# Shaping a minibinder against a Thermonema transcriptional regulator

The target is a transcriptional regulator with an XRE-family HTH domain, from Thermonema.

Target sequence: MLYLGKNIRFLRKRKGWTQEDLANRIGKKKSIIGNYEKGVTEPNLAILMRLGELFGVYWAHLVDCDLSGEPHASFLSDEIQRQIGEYRRQIERLEQENRRLEEKLRRLE

Starting binder: SPDDPPPGSPAGIRQRIARNPDRIRIYSEAVDRVLDALREAIERGLSVEEFIELLHRIARETLAAAEEATR

Predicted starting complex, target first:
């Protein structure tokens, strides 16, 4: 995960938290936070979502965006939004198609 | 199929209208499946890579189901 360790450290320090302060807030040991920040151990999705909640950021941005610098495209956010968005667009298209087809049928009858 | 009514006829139009609710349901369920995959990832402690694999499987199965519903 390209930016994860850097972002955790950045956001933690921005909150004024020690590694131990962050660890206590997510129910982990201080050493685990250190490992996340160094990229030695990657948090699972549940921990990522908890960190996003604590820092007030969308959890996928922790992975895909350098939050200390200029914005970058978020791979995980884009993937989730693309997939759900595609399904919702198909639903809307099919609903519109049925309205159009019902009007056409009414005219032929 | 040679048995299908012409697509522009009233019968062809009725057939197409009748198929679309199943296709809408397939996509609606796919949204729910993505949200369920998020819940599963939390409950089981899945990695990011495992979660992406779930998303890709949902996408493949949704496309296949939507194609089947068109027949």
């Amino acid at each position: 995960m390209l930016y994860l360790g850097k972002n955790i450290r950045f956001l933690r320090k921005r909150k004024g938290w020690t590694q131990e302060d962050l660890a206590n807030r997510i129910g982990k040991k201080k050493s685990i936070i250190g490992n996340y920040e160094k990229g030695v151990t990657e948090p699972n999705l549940a921990i990522l979502m908890r960190l996003g909640e604590l820092f007030g950021v969308y959890w996928a941005h922790l992975v895909d965006c350098d939050l200390s610098g200029e914005p970058h495209a978020s791979f995980l956010s884009d993937e989730i939004q693309r997939q759900i968005g595609e399904y919702r667009r198909q639903i809307e298209r099919l609903e519109q198609e049925n309205r159009r087809l019902e009007e056409k049928l009414r005219r032929l009858e | 199929s040679p048995d299908d009514p012409p697509p522009g006829s009233p019968a062809g139009i009725r057939q197409r209208i009748a198929r679309n609710p199943d296709r809408i349901r397939i996509y609606s369920e796919a949204v729910d499946r993505v949200l369920d995959a998020l819940r599963e990832a939390i409950e089981r402690g899945l990695s990011v890579e495992e979660f992406i694999e779930l998303l890709h499987r949902i996408a493949r199965e949704t496309l296949a189901a939507a194609e089947e519903a068109t027949r």

All structures and outcomes here were predicted by computer, not measured in a laboratory.

## Along the binder's two helices

The first mutant was P10A+R16Y+V34A, all in the binder's first helix. Pro10 had rested on target Leu108, Arg16 had paired with target Glu97 and touched Leu101, and Val34 had met target Gln83 and Ile84. With these mutations in place, the binder appeared in prediction to fall far behind its parent, the starting design. No reliable pose emerged. Losing a salt bridge and nonpolar surface may both have hurt, but the effects could not be separated.

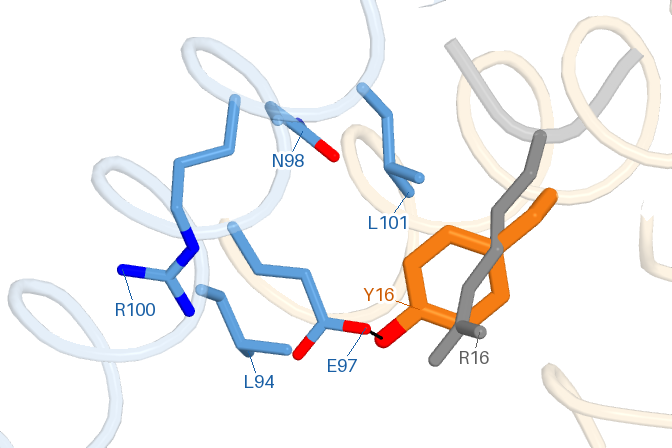
R16Y near target Glu97, Arg100 and Leu101, with the old side chain gray, the new orange and target residues blue. Each close-up shows one of several predicted models, with close polar atoms joined by dashes; the discussion ignores those that don't recur across predictions.

S47F changed a binder loop serine that had no lasting target contact. It was predicted to impair binding severely. The model could not place the mutant with confidence, and the contacts offered no explanation.

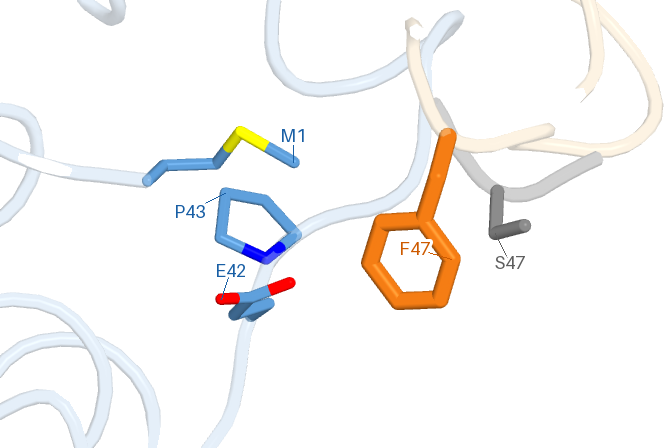
S47F overlaid on the parent's pose, near target Met1, Glu42 and Pro43.

F51L altered the binder's second helix, where Phe51 lay against target Leu45, Trp59 and Ile80. This was likely a major setback, with no dependable pose. Leucine is hydrophobic too, but may have been too small to span this patch in the starting arrangement.

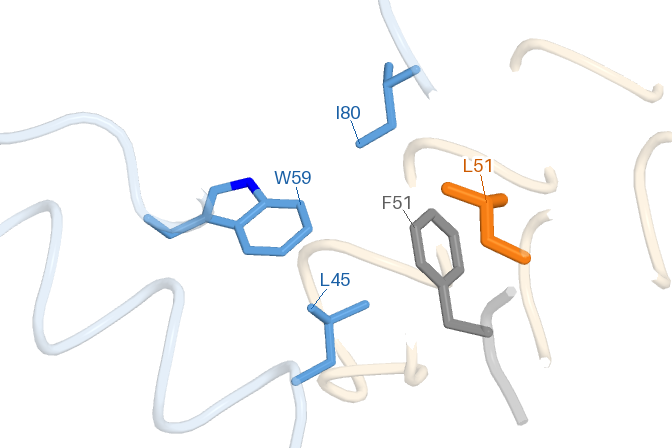
F51L overlaid on the parent's pose, near target Leu45, Trp59 and Ile80.

I58F replaced a binder isoleucine that only grazed target Gln83 and Tyr87. The mutant was predicted to associate far less readily than the parent. Its placement was uncertain; perhaps the rigid ring crowded the interface or the binder's own helices.

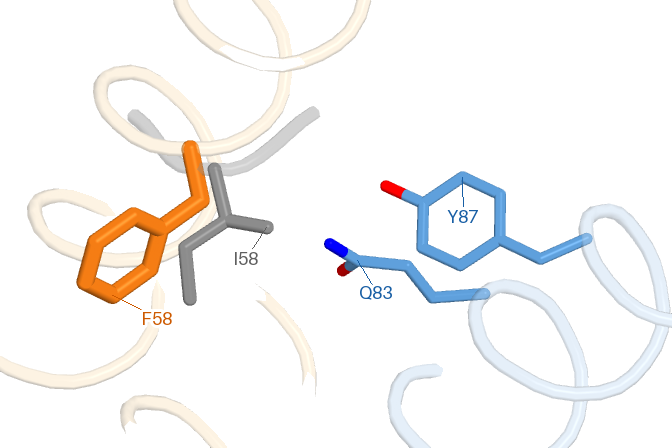
I58F overlaid on the parent's pose, near target Gln83 and Tyr87.

## The nonpolar contact surfaces

I24N changed binder Ile24, which leaned on target Leu94. With asparagine in place, the modelled binder appeared to underperform the parent badly and found no clear pose. A polar amide was probably a poor partner for leucine.

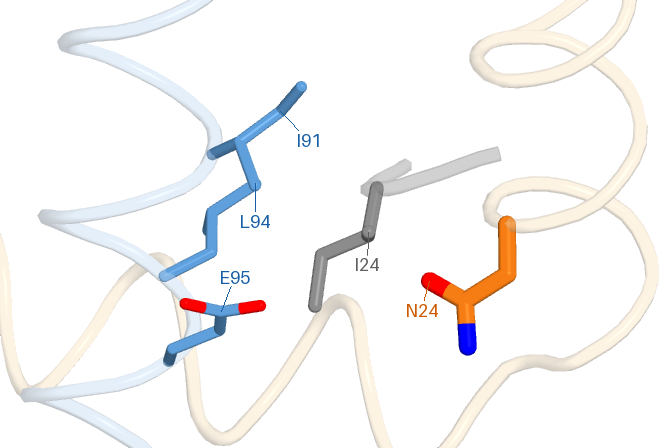
I24N overlaid on the parent's pose, near target Ile91, Leu94 and Glu95.

I24M+L38I+V48L exchanged three hydrophobic binder residues. Ile24 had touched target Leu94, Leu38 had brushed target Leu45 and Trp59, and Val48 had met target Met1 and Leu76. The combination probably weakened predicted binding greatly, leaving no trustworthy pose. All three stayed nonpolar, suggesting that shape mattered at one or more sites.

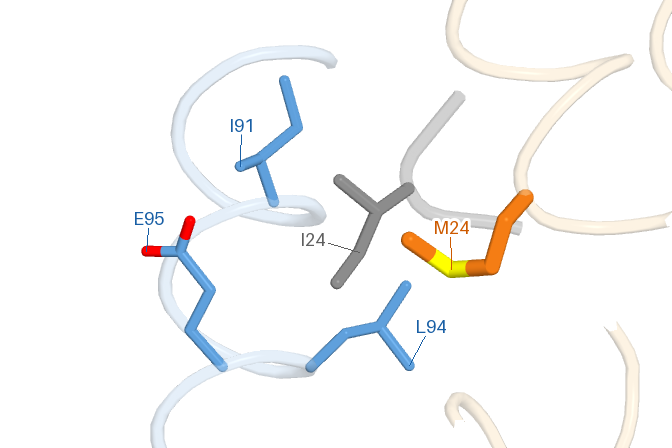
I24M overlaid on the parent's pose, near target Ile91, Leu94 and Glu95.

F51E returned to the binder ring lying against target Leu45, Trp59 and Ile80. It was likely a large step backward, again without a settled pose. The starting arrangement would have placed a carboxylate among nonpolar groups, a poor substitute for surrounding water.

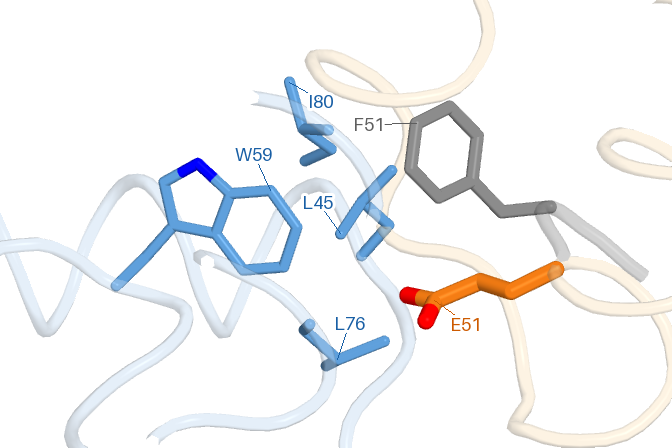
F51E overlaid on the parent's pose, near target Leu45, Trp59, Leu76 and Ile80.

A30V enlarged binder Ala30, which sat against target Tyr87. The mutant was expected to bind much less readily than the parent, and its position was unresolved. Branched valine may have lacked room beside the ring, and it also favors helices less than alanine does.

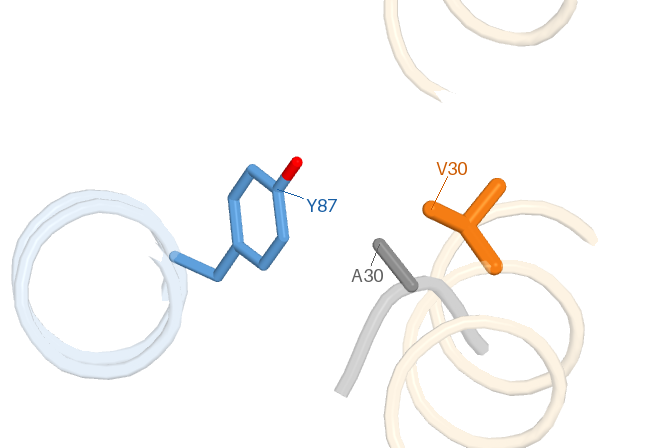
A30V overlaid on the parent's pose, beside target Tyr87.

## Position 38 and its surroundings

L38E replaced the binder leucine that skimmed target Leu45 and Trp59. With glutamate in place, the binder was predicted to outbind the parent, and this mutant became the new parent. Glu38 lay against target Met49, Tyr58 and Trp59 and hydrogen-bonded to both aromatics, while binder Val34 lost target Gln83. Tyrosine's hydroxyl and tryptophan's NH suit a carboxylate, though relief from an awkwardly fitting leucine could also explain the gain.

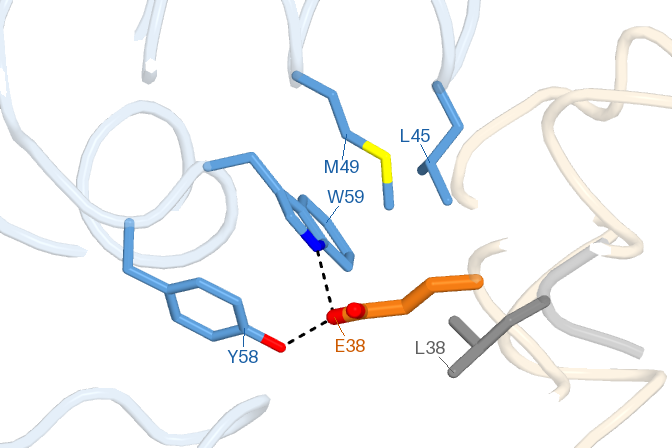
L38E near target Leu45, Met49, Tyr58 and Trp59.

Next came R14V+V34Y+V48I. Binder Arg14 had touched target Leu105 and formed a salt bridge with Glu109, while binder Val34 and Val48 had met target Ile84 and Met1, respectively. The set probably impaired binding in the model. Val14 kept Leu105, Tyr34 spread over target Ile80, Gln83, Ile84 and Tyr87, and Ile48 moved to target Leu48. The extra packing may not have repaid the loss of the salt bridge and of binder Leu55's backbone hydrogen bond to Gln83.

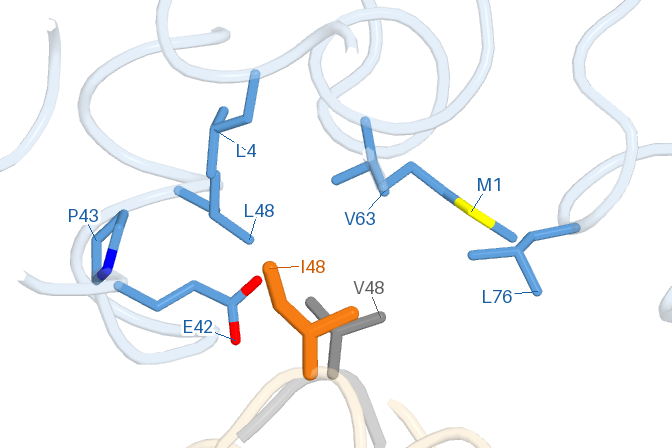
V48I near target Met1, Leu48, Val63 and Leu76.

H56N changed a histidine in the binder's second helix with no persistent target contact. It was likely a wash and was not kept. Asn56 also stayed clear of the target, which plausibly explained the indifference.

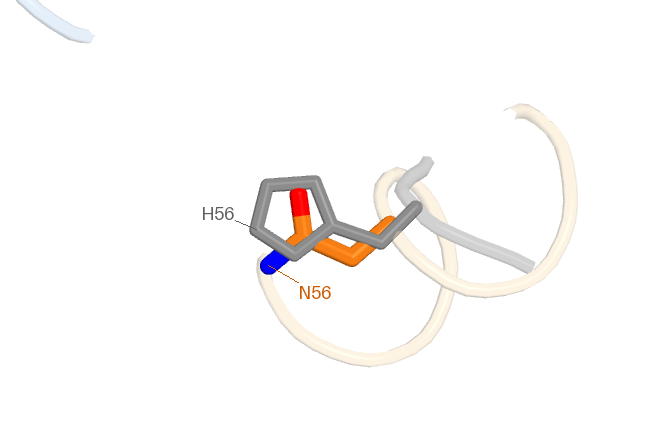
H56N, with no target residue close enough to draw.

E38V removed the binder glutamate that touched target Met49 and hydrogen-bonded to Tyr58 and Trp59. The mutant was predicted to associate about as readily as the parent, so Glu38 stayed. Val38 made no stable contact. Binder Val31 traded target Arg88 for Ile84, binder Val34 regained Gln83, and binder Phe51 lost Trp59. Glutamate's hydrogen bonds thus seemed dispensable, perhaps offset by repacking.

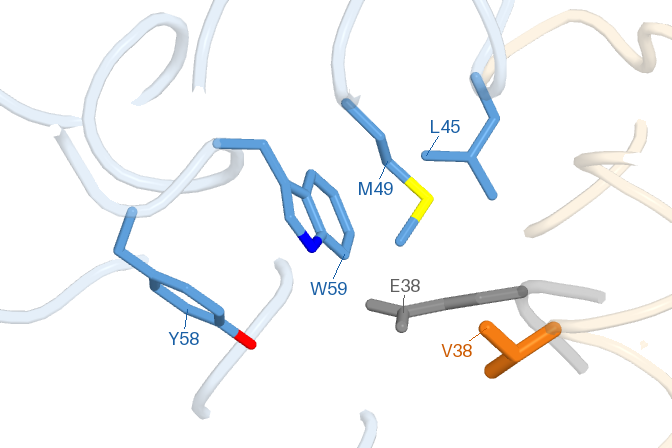
E38V near target Leu45, Met49, Tyr58 and Trp59.

R14N+I17V+E38H altered binder Arg14, paired with target Glu109; binder Ile17, nestled against target Asn98, Leu101 and Glu102; and binder Glu38, bonded to target Tyr58 and Trp59. With all three in place, the binder appeared to trail the parent by a wide predicted margin, with no convincing pose. Shortening residues 14 and 17 may have loosened the hold on the target's C-terminal helix, although His38 could also have contributed.

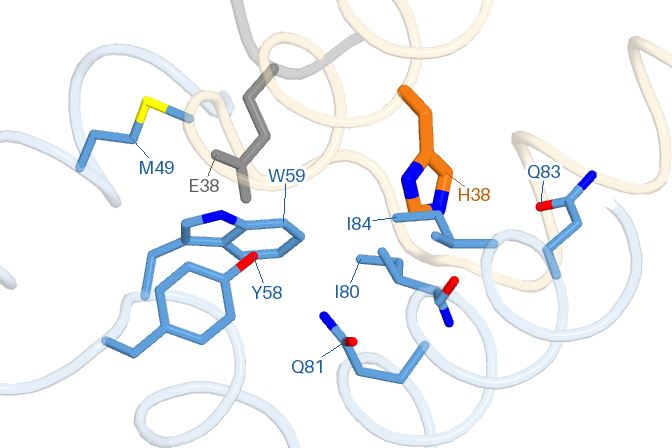
E38H overlaid on the parent's pose, near target Met49, Tyr58, Trp59 and Ile80.

## Around the binder's loop

A41R+S47F+H56N combined two earlier mutations with one at binder Ala41, which touched target Leu45. Binder Ser47 and His56 had no regular target partners. Together they probably improved predicted binding, and all three entered the parent. The pose shifted: Arg41 and binder Phe51 reached target Leu76, and binder Glu38 gave up its hydrogen bonds to lie against target Ile80. Phe47 and Asn56 made no consistent contact. Arginine's long hydrocarbon stem may have suited Leu76, but no mutant tested it alone. S47F, so damaging in the starting design, apparently depended on context.

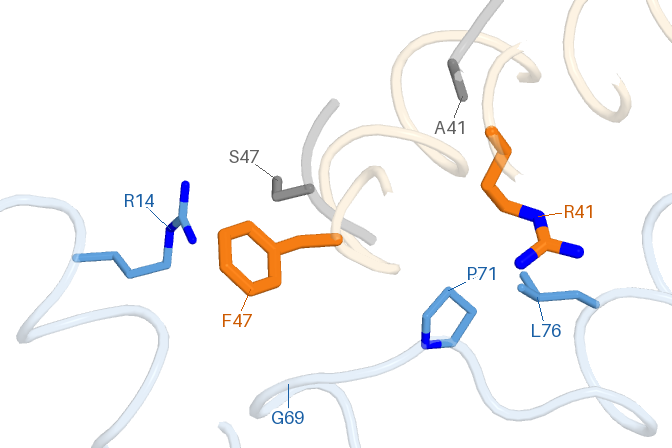
A41R and S47F near target Arg14, Gly69, Pro71 and Leu76, with the old binder overlaid on the new pose.

In E38I+R41A+A59R, binder Glu38 had contacted target Ile80, binder Arg41 had contacted target Leu76, and binder Ala59 had grazed target Gln83 and Tyr87. The mutant was likely a setback. The pose moved, Ile38 and Ala41 lost touch, and binder Leu35 left target Ile84. Arg59 formed a salt bridge with target Glu86 but approached the like-charged Arg82, so the new pairing may have been too compromised to offset the lost packing.

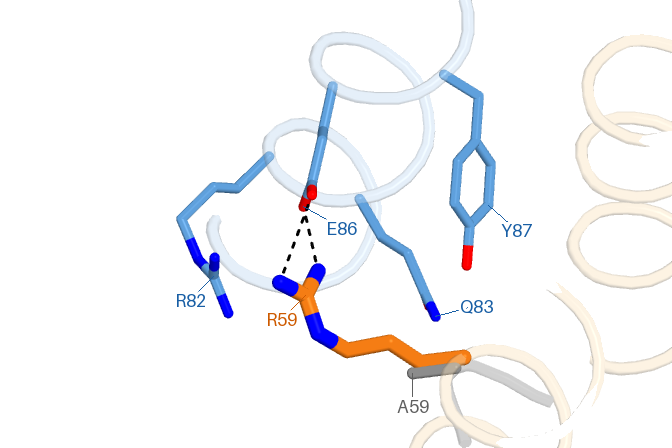
A59R near target Arg82, Gln83, Glu86 and Tyr87, with the old binder overlaid on the new pose.

## Along the target's long helix

P21S replaced a proline within the binder's first helix that scarcely reached target Asn98. The mutant was predicted to associate more readily and became the parent. Ser21 hydrogen-bonded to Asn98, and binder Asn20 gained target Leu94, while binder Ile24 lost target Ile91. Serine likely helped by offering a polar partner to the amide, and perhaps by restoring the backbone NH that proline lacks.

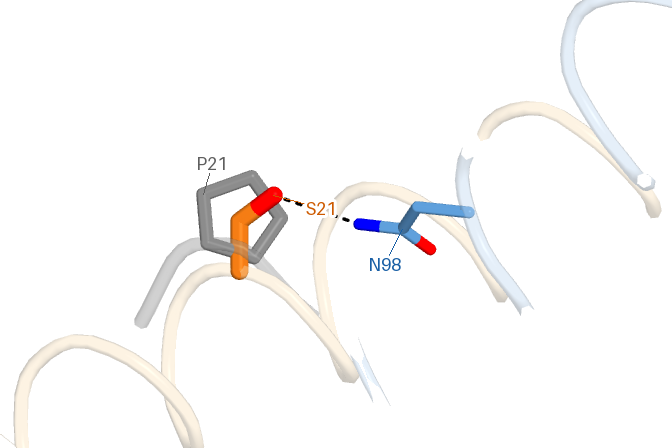
P21S beside target Asn98, with the old binder overlaid on the new pose.

E67R reversed the charge of a binder residue with no sustained target contact. With arginine in place, the binder appeared to match the parent in prediction, and the mutation was dropped. Arg67 found no partner either, presumably remaining in solvent.

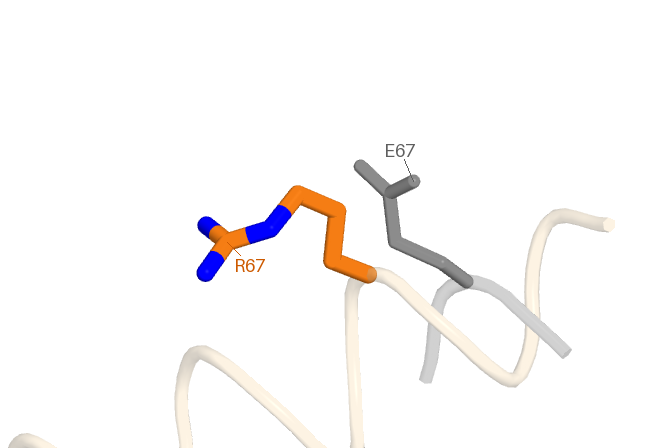
E67R, with no target residue close enough to draw.

V48G+F51N+E67R changed binder Val48, which brushed target Val57 and Leu67; binder Phe51, which rested on target Ile80; and the uninvolved binder Glu67. The trio probably made no real difference to predicted binding and was not adopted. Gly48 and Asn51 lacked steady contacts, but in a shifted pose Arg67 lay against target Tyr87 and hydrogen-bonded to it. Binder Glu38 bonded to target Ser74 and the Phe75 backbone, while binder Ala30 and Val34 left their former partners. This rearrangement may have compensated for losing Phe51.

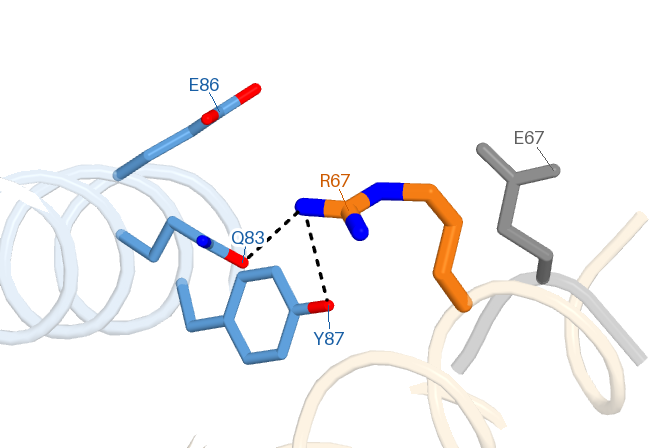
E67R near target Gln83, Glu86 and Tyr87, with the old binder overlaid on the new pose.

## What this target wants from a binder

The best design carried P21S+L38E+A41R+S47F+H56N. It had a confidently modelled interface and was predicted to bind far better than the start.

Final binder: SPDDPPPGSPAGIRQRIARNSDRIRIYSEAVDRVLDAERERIERGLFVEEFIELLNRIARETLAAAEEATR

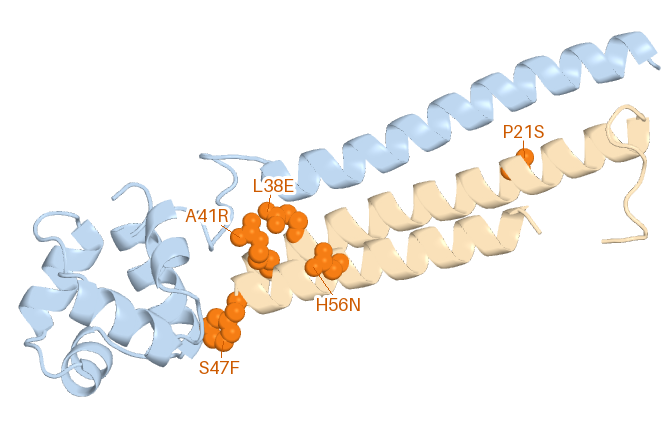
The final complex, with the target pale blue, the binder pale orange and the side chains that differ from the start as orange spheres.

The predictions favor a binder helix running along the target's long C-terminal helix and covering its nonpolar stripe. Binder Ile13 and Ile17 covered target Leu101, Ile24 and Tyr27 covered Leu94, and Val31, Val34 and Leu35 covered Ile84. Beside target Tyr87, small Ala30 was preferred to valine. Phe51, resting on target Ile80, was expendable only in a rearranged complex.

Polar partners belong along that stripe: binder Arg14 and Arg16 for target Glu109 and Glu97, and binder Asn20 and Ser21 for target Asn98. Position 38 did better with glutamate than leucine, though valine served equally well. Arg41 and Phe47 arrived together with Asn56 and cannot be credited separately, although Phe47 touched target Arg14 in the final model. Positions 56 and 67 tolerated the single changes tried.

The predictions argue against added bulk at 30 or 58, asparagine at 24, replacing Phe51 on its own, and combinations that sacrifice the arginine salt bridges.